# Reading the interface between a nanobody and Csm2

Target, the CRISPR system Cms protein Csm2 from Haliscomenobacteraceae: MKPEDLNFDTIQAQELNQLAKDSASTFVQKDRLKTHQLRNVFSAIEKMRTLYKQAQRERDEAKKAKKMEDLKMQLIFLKPKIAYAAGRQRSVRYNFFPLVEAAVDAVDNAKDEDGAYQKFFALMESVVGYHKFFEAGK

Starting nanobody (VHH): QVKLEESGGGLVQAGGSLRLSCAASGRTSSLTLMGWFRQTPGKERELVAAIINSLLVTHYADSVKGRFTISRDNAKSTVYLQMNSLKPEDTAVYYCAATSLNEDGIYWGPGTQVTVSS

This is the structural model for those sequences.
């Protein structure tokens, strides 16, 4: 599966896992992308994940809607945050930035917003986890 | 902060089985990927198996596929490695490992020795 084919309404767990593995392998083997280069991006994604979990626990509909609005804003700003890193570092530009760009677009295009965020975070967590594991081992 | 502790290592004859356990404690809700590495003296660490906590999908090294099974206790932050049909070349120190988005690097356990005699 290529990142541009990503569809959060249809993707299954095994497909998501395979995309994460293939992406992480490419980052390590071809792009020479080190996980420490992405620290600010990982931090931004974790903040988004925390906000999403807080929104899901929120019982007041107006407060929940506000948290989801804030989450959408952080999703939108994720692209320029990574684009800045990609402009400075070729290893980020080759495949990591296109992957995140495709994932952000897949959230925007999905019919099931909650399901799309869950798959977005599962994908990002999996990619980061495999990237670190493949960087640490042969 | 996360702490990992392995158990279940030991001496076993070729063809035998062992089950390794890894208990995670501390701020475990931030963990994303857990897995097992192994290392023999003078060689680089090898990723053996991994499991994605949120999806319960798995990865295996080619050398262990079909013989080893990684699994997770949904109620606890504990992962297991069932090692069947063990071979002398599986002899190594096995390390539990875990990742999170918030921390650089990998959380490592202290390791547990697995020795497979011919």
């Amino acid at each position: 599966m290529k990142p541009e084919d990503l569809n959060f309404d249809t993707i299954q767990a095994q497909e998501l896992n395979q995309l994460a593995k293939d992406s992480a392998s490419t980052f390590v083997q071809k792009d020479r992308l080190k996980t420490h280069q992405l620290r600010n991006v990982f931090s931004a994604i974790e903040k988004m994940r925390t906000l999403y979990k807080q929104a899901q626990r929120e019982r007041d509909e107006a407060k929940k809607a506000k948290k989801m609005e804030d989450l959408k804003m952080q999703l939108i700003f994720l692209k320029p945050k990574i684009a800045y890193a990609a402009g400075r570092q070729r290893s980020v530009r080759y495949n990591f930035f296109p992957l995140v760009e495709a994932a952000v677009d897949a959230v925007d295009n999905a019919k099931d917003e909650d399901g799309a965020y869950q798959k977005f975070f599962a994908l990002m967590e999996s990619v980061v986890g495999y990237h670190k594991f493949f960087e640490a081992g042969k | 902060q996360v702490k990992l502790e392995e158990s279940g290592g030991g001496l076993v004859q070729a063809g035998g089985s062992l089950r390794l356990s890894c208990a995670a404690s501390g701020r475990t809700s931030s963990l994303t990927l857990m897995g097992w590495f192994r290392q023999t003296p003078g060689k680089e660490r090898e990723l053996v198996a991994a499991i994605i906590n949120s999806l319960l999908v798995t990865h295996y090294a080619d050398s262990v596929k079909g013989r080893f099974t990684i699994s997770r206790d949904n109620a606890k932050s504990t992962v297991y490695l069932q090692m069947n049909s063990l071979k002398p070349e599986d002899t190594a120190v096995y390390y539990c490992a875990a990742t999170s988005l918030n921390e650089d690097g990998i959380y490592w356990g202290p390791g547990t020795q697995v020795t497979v005699s011919s």

The site was mostly helical and centred on target E125 to A136. Target F133 sat among binder L33, F37, L47, A50, A97, T99 and I106. The binder's CDR2 reached target A13, N17 and K21, while its CDR3 met target R39, E46 and K132. Numbering runs sequentially along each chain, with no antibody scheme applied.

All structures and binding effects here were computed, and none was measured in a lab. Each mutant was built on, and compared with, the best design so far, called the reference.

## The CDRs along the central helix

The first mutant changed S to G at position 54 and T to H at position 99. Binder S54 had only grazed target A122 and E125, whereas T99 lay against target G129, K132 and F133. Computationally, the mutant bound far less favorably than the reference. No reliable pose emerged, so contacts cannot explain the loss, though histidine may have been too bulky beside the helix.

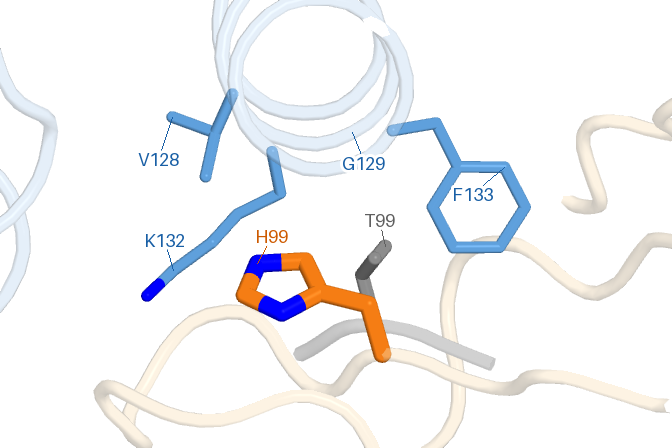
T to H at position 99, with the old side chain gray, the new one orange, and target V128, G129, K132 and F133 blue. In every panel, a dashed line is a polar contact in that particular model; some don't hold up in repeat predictions, and the text doesn't count them.

Next came T to N at position 32 and S to Y at position 54. Binder T32 had rested on target E125, which S54 brushed. The model estimated that the pair diminished binding. Both new side chains hydrogen-bonded to the target backbone, N32 at E125 and Y54 at F121 and A122, but packing on target L16, N17 and G129 was lost elsewhere. The new bonds may have come at the price of displaced loops.

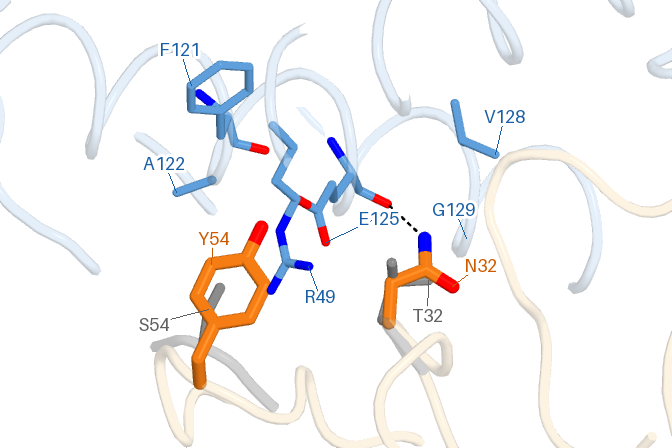
S to Y at position 54 and T to N at position 32, near target F121, A122 and E125.

A to G at position 50 was paired with E to Y at position 103. Binder A50 had touched target F133, and the E103 backbone had bonded to target K132. Predicted affinity was similar to that of the reference, which was retained. G50 made no stable contact, while Y103 kept the bond, presumably because it needed no particular side chain.

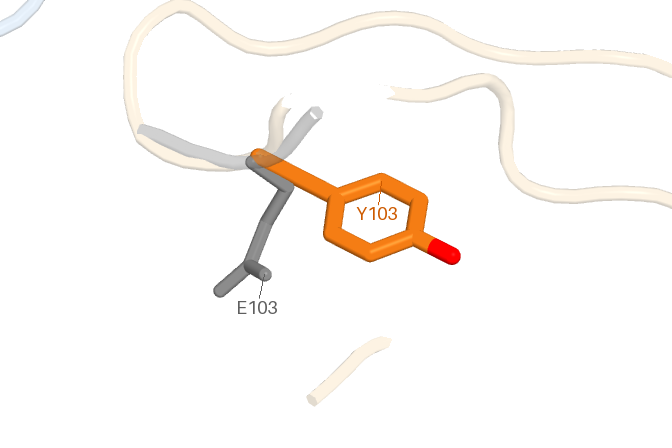
E to Y at position 103, with no target residue close enough to draw.

Another mutant combined A to F at position 50, beside target F133, with V to Q at position 57, where valine had met target A13 and N17. This was predicted to reduce affinity. F50 reached target Y130, F133 and F134, and Q57 met target Q14 and N17, but binder T58 lost its backbone bond to N17. The larger residues may have nudged CDR2 out of place.

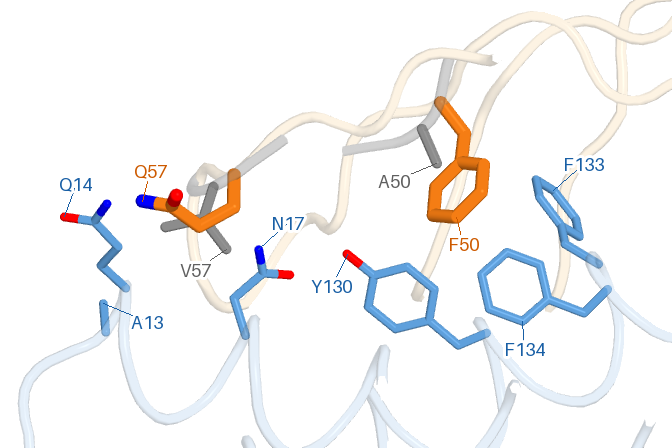
V to Q at position 57 and A to F at position 50, with target A13, Q14, N17, Y130, F133 and F134.

In CDR1, L to F at position 33 came with G to Y at position 35. Binder L33 had covered target G129, Y130 and F133, and G35 had scarcely reached F133. In the calculation, this binder compared very unfavorably with the reference. It could not be placed with confidence, perhaps because there was no room for the rings.

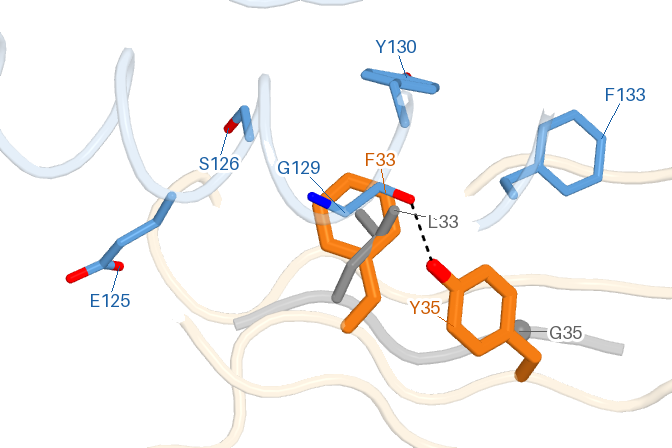
L to F at position 33 and G to Y at position 35, near target G129, Y130 and F133.

G to L at position 35 and S to R at position 54 replaced residues that had lightly touched the target, the first at F133 and the second at A122 and E125. The model estimated sharply diminished binding. With no trustworthy pose, the cause was uncertain, although crowding near F133 would fit both larger residues tried at position 35.

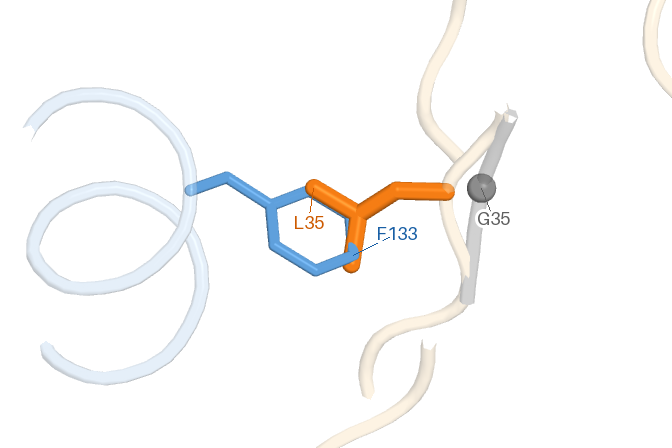
G to L at position 35 beside target F133, with the mutant laid onto the earlier design's pose.

## Around target S126, G129 and Y130

I to L at position 52 was combined with S to G at position 100. Binder I52 had contacted target N17, S126 and Y130, and the S100 backbone had bonded to target K132. Predicted affinity was higher, and this mutant became the reference. L52 kept only S126, G100 kept the bond, and binder L101 gained target F42 and I45. Glycine may have let CDR3 settle onto that hydrophobic patch, or leucine may have fitted the helix more easily.

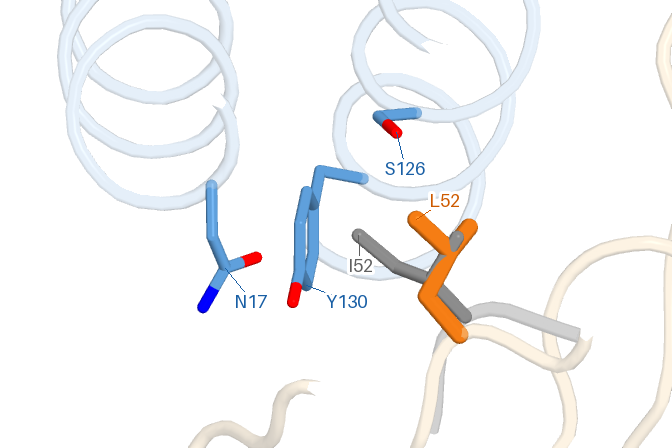
I to L at position 52, with target N17, S126 and Y130.

On that background came L to W at position 33, over target G129, Y130 and F133, and E to Y at position 103, whose backbone had bonded to target K132. The pair was predicted to reduce affinity greatly. W33 added target S126 and a bond to the E125 backbone, but CDR2 lost target A13 and L16. Y103 kept its bond and had been tolerated earlier, so tryptophan acting as a wedge was the likelier cause.

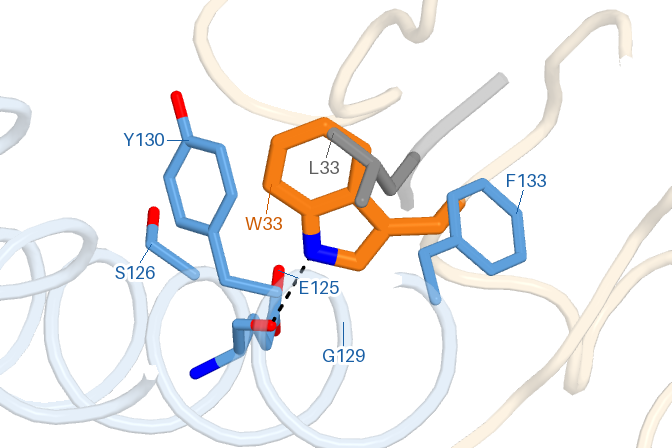
L to W at position 33, with target E125, S126, G129, Y130 and F133.

The next mutant carried L to A at position 33 and N to G at position 53. Binder L33 still lay over target G129, Y130 and F133, and N53 had no lasting contact. Computationally, it bound more favorably and became the reference. A33 retained just F133 and G53 skimmed target E125 and S126, yet binder L52 gained target G129, while binder S54 and H59 formed hydrogen bonds to target E125 and K21, respectively. Removing bulk probably let neighboring residues seat better.

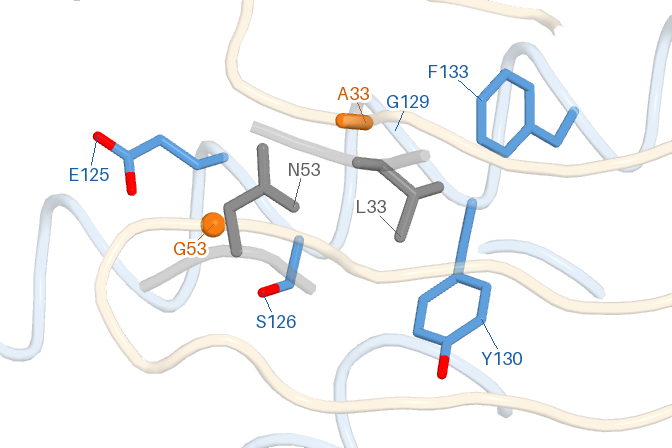
L to A at position 33 and N to G at position 53, near target E125, S126, G129, Y130 and F133.

## The flanks at target K132 and A13

A to D at position 97 was tested with D to S at position 104. Binder A97 had leaned on target F133, and D104 had formed a salt bridge with target R39. The model estimated much weaker binding. D97 still touched F133 and formed a salt bridge with target K132, while S104 hardly reached R39. Burying a carboxylate beside an aromatic ring may have cost more than the new bridge repaid, especially with the old one gone.

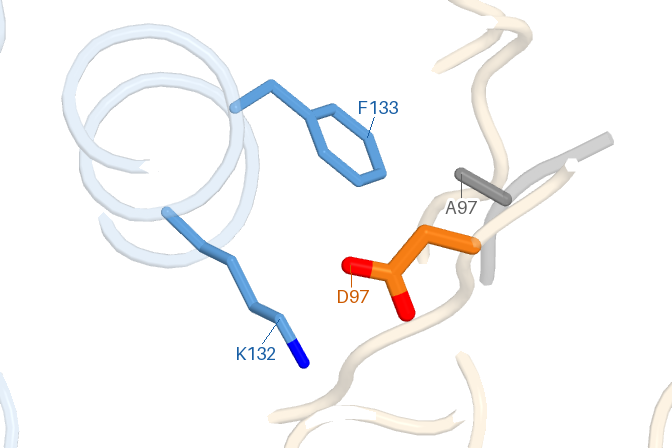
A to D at position 97, with target K132 and F133.

Then came T to I at position 32 and I to Y at position 106. The threonine had touched target E125, and the isoleucine target K132 and F133. Predicted affinity was far lower. I32 added target V128, and Y106 added target A136 plus hydrogen bonds to E135 and the K132 backbone. However, binder T58 lost its bond to target N17, and binder K65 approached the likewise positive target K21, suggesting an unfavorable shift of the whole nanobody.

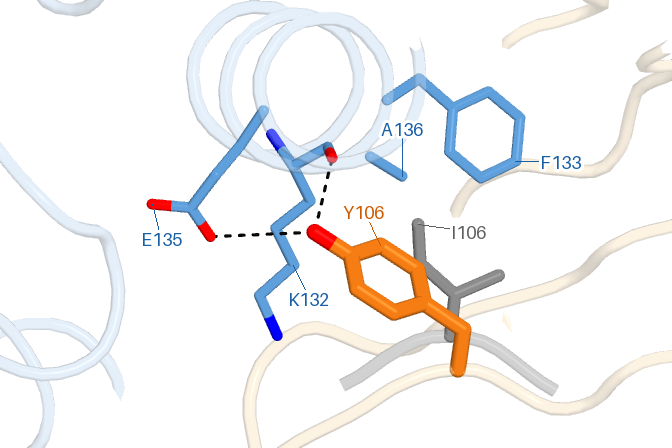
I to Y at position 106, with target K132, F133, E135 and A136.

In CDR2, L to F at position 55 accompanied V to F at position 57. The leucine had met target A13 and A122, and the valine target A13 and N17. The pair was predicted to preserve affinity, and the reference stayed. F55 lay against target L16, Q118, K119 and A122, while F57 added target L16 and S126. This flank apparently had room for rings without rewarding them.

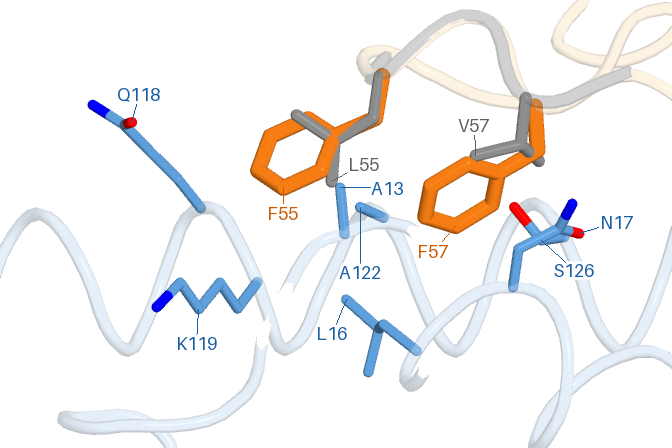
V to F at position 57 and L to F at position 55, near target A13, L16, N17, Q118 and A122.

## The patch at target F42 and the CDR2 contacts

M to N at position 34 was paired with L to F at position 101. Binder M34 had grazed target F133, and L101 had sat among target I45, E46, M124, E125 and V128. In the calculation, this binder compared favorably with the reference and replaced it. N34 remained marginal, whereas F101 kept leucine's partners and added target F42 and R49. The backbone of binder S29 also bonded to R49. Better filling of the patch was the plausible reason, although the substitutions were not tested separately.

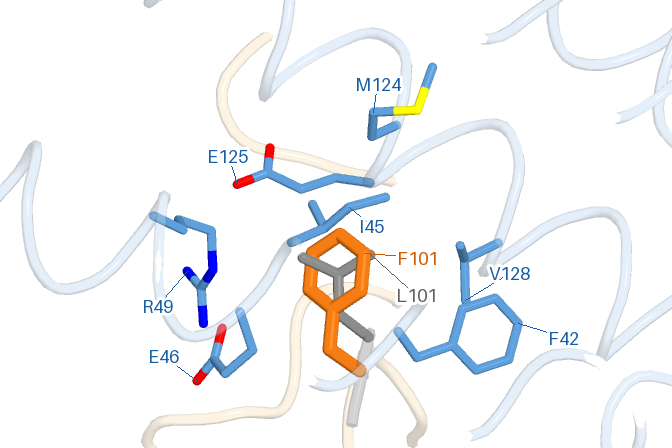
L to F at position 101, with target F42, I45, E46, R49, M124, E125 and V128.

L to I at position 52 came with V to L at position 57. Binder L52 had covered target S126, G129 and Y130, and V57 had touched target A13 and N17. The model estimated that binding diminished. Those contacts survived and I52 added target E125, but hydrogen bonds from binder S29 to target R49 and binder S54 to E125 disappeared. Isoleucine branches closer to the backbone and may have fitted less well, consistent with the earlier opposite swap.

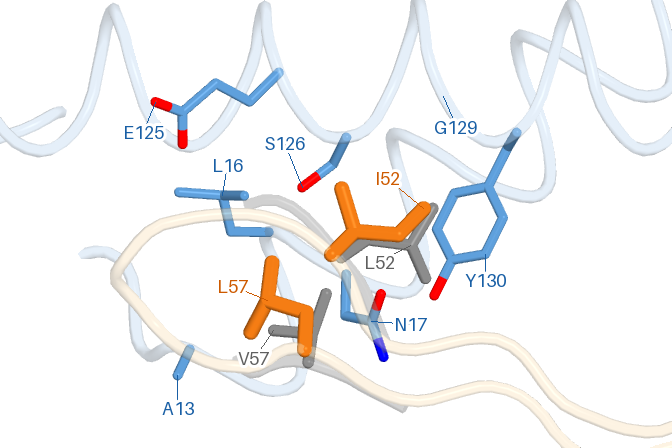
L to I at position 52 and V to L at position 57, near target A13, N17, E125, S126, G129 and Y130.

Another mutant changed G to K at position 53 and F to V at position 101. The glycine had skimmed target E125 and S126, and the phenylalanine had spanned the F42 patch. Predicted affinity was much lower. K53 found no steady partner, and V101 held only target F42, E125 and V128. Valine probably left the patch underfilled, and losing glycine may also have strained CDR2.

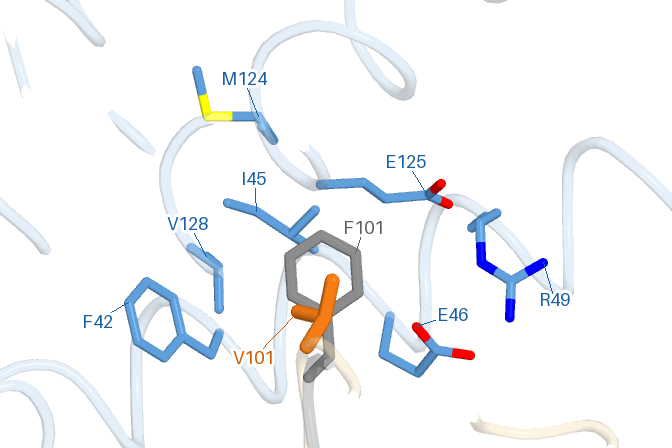
F to V at position 101, with target F42, I45, E46, R49, M124, E125 and V128.

S to Y at position 30 was combined with L to P at position 52. Binder S30 had brushed target E46 and R49, while L52 lay on target S126, G129 and Y130. This was predicted to reduce affinity severely. Y30 scarcely met E46, P52 lost G129, and binder backbone bonds to target N17 and R49 vanished. Proline, rigid and lacking a backbone NH, may have distorted CDR2.

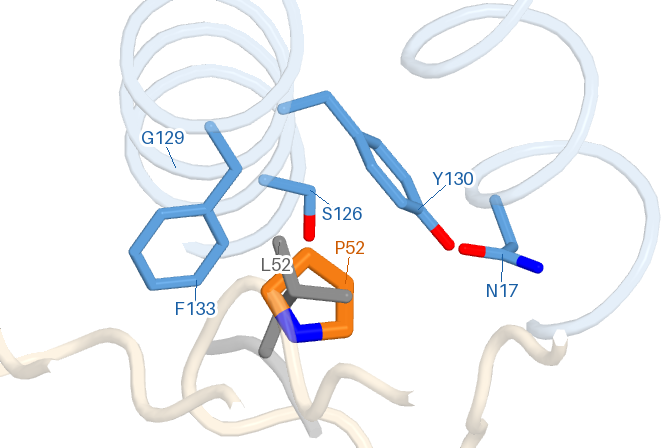
L to P at position 52, with target N17, S126, G129, Y130 and F133.

Next were T to F at position 58, whose backbone had bonded to target N17, and F to Y at position 101, in the target's F42 patch. Computationally, the mutant bound far less favorably than the reference. F58 lost the bond, and Y101 gave up target R49 while bonding to target K132 and the E125 backbone. Both a loosened CDR2 and a hydroxyl in a largely hydrophobic patch could have contributed.

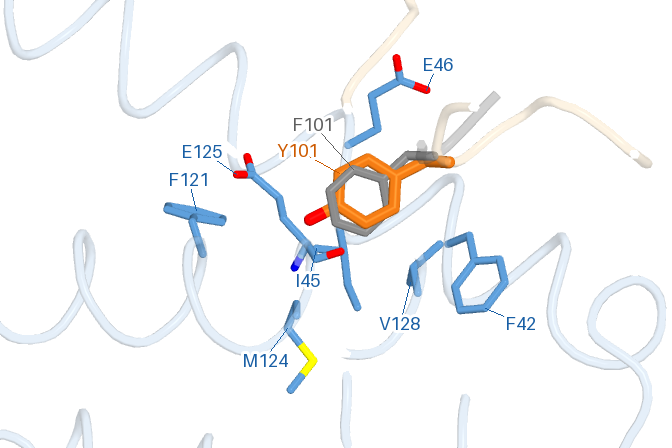
F to Y at position 101, with target F42, I45, E46, M124, E125 and V128.

F to Y at position 101 was also paired with D to N at position 104. Binder F101 had occupied the same patch, and D104 by now had no stable target contact. The model estimated diminished binding. Y101 again bonded to the target E125 backbone and lost R49, while N104 only grazed target R39. The repeated loss pointed toward the hydroxyl, whose new bond may not have repaid its removal from water.

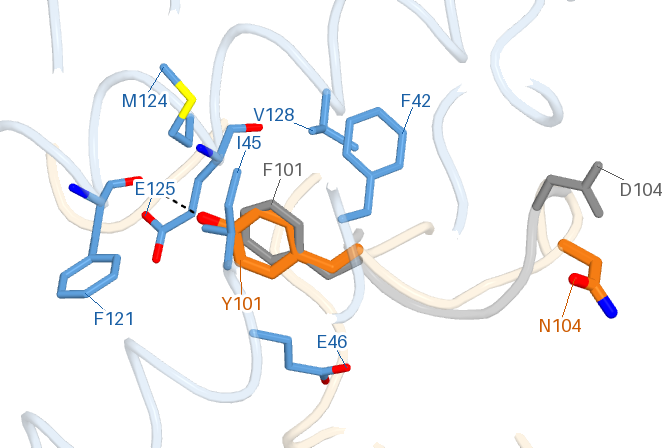
F to Y at position 101 and D to N at position 104, shown with target F42, I45, E46, M124, E125 and V128.

## The whole interface

The best design, predicted to bind far better than the start, carried L to A at position 33, M to N at 34, I to L at 52, N to G at 53, S to G at 100 and L to F at 101. Its interface was modelled with confidence.

Its sequence: QVKLEESGGGLVQAGGSLRLSCAASGRTSSLTANGWFRQTPGKERELVAAILGSLLVTHYADSVKGRFTISRDNAKSTVYLQMNSLKPEDTAVYYCAATGFNEDGIYWGPGTQVTVSS

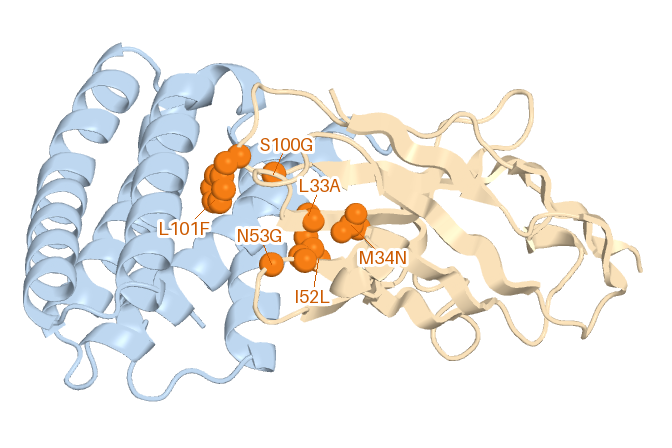
The final complex, with the target pale blue, the binder pale orange and side chains that differ from the start as orange spheres.

The predictions favored a binder that lay close along the central helix and filled the hydrophobic patch beside it. Since substitutions came in pairs, individual preferences remain inferences. The patch at target F42, I45, M124 and V128 was best served by phenylalanine at binder 101, next to glycine at 100. Target F133 suited small residues at binder 33, 35, 50 and 97, surrounded by binder F37, L47, T99 and I106. In CDR2, the favored arrangement was leucine at 52 and glycine at 53, with S54, T58 and H59 hydrogen-bonding to target E125, N17 and K21, respectively.

The predictions argued against bulk at binder 33 or 35, a charge at 97, proline at 52, and valine or tyrosine at 101. They also favored keeping the whole interface seated over adding local polar contacts, since new hydrogen bonds often came with lost contacts elsewhere and weaker predicted binding.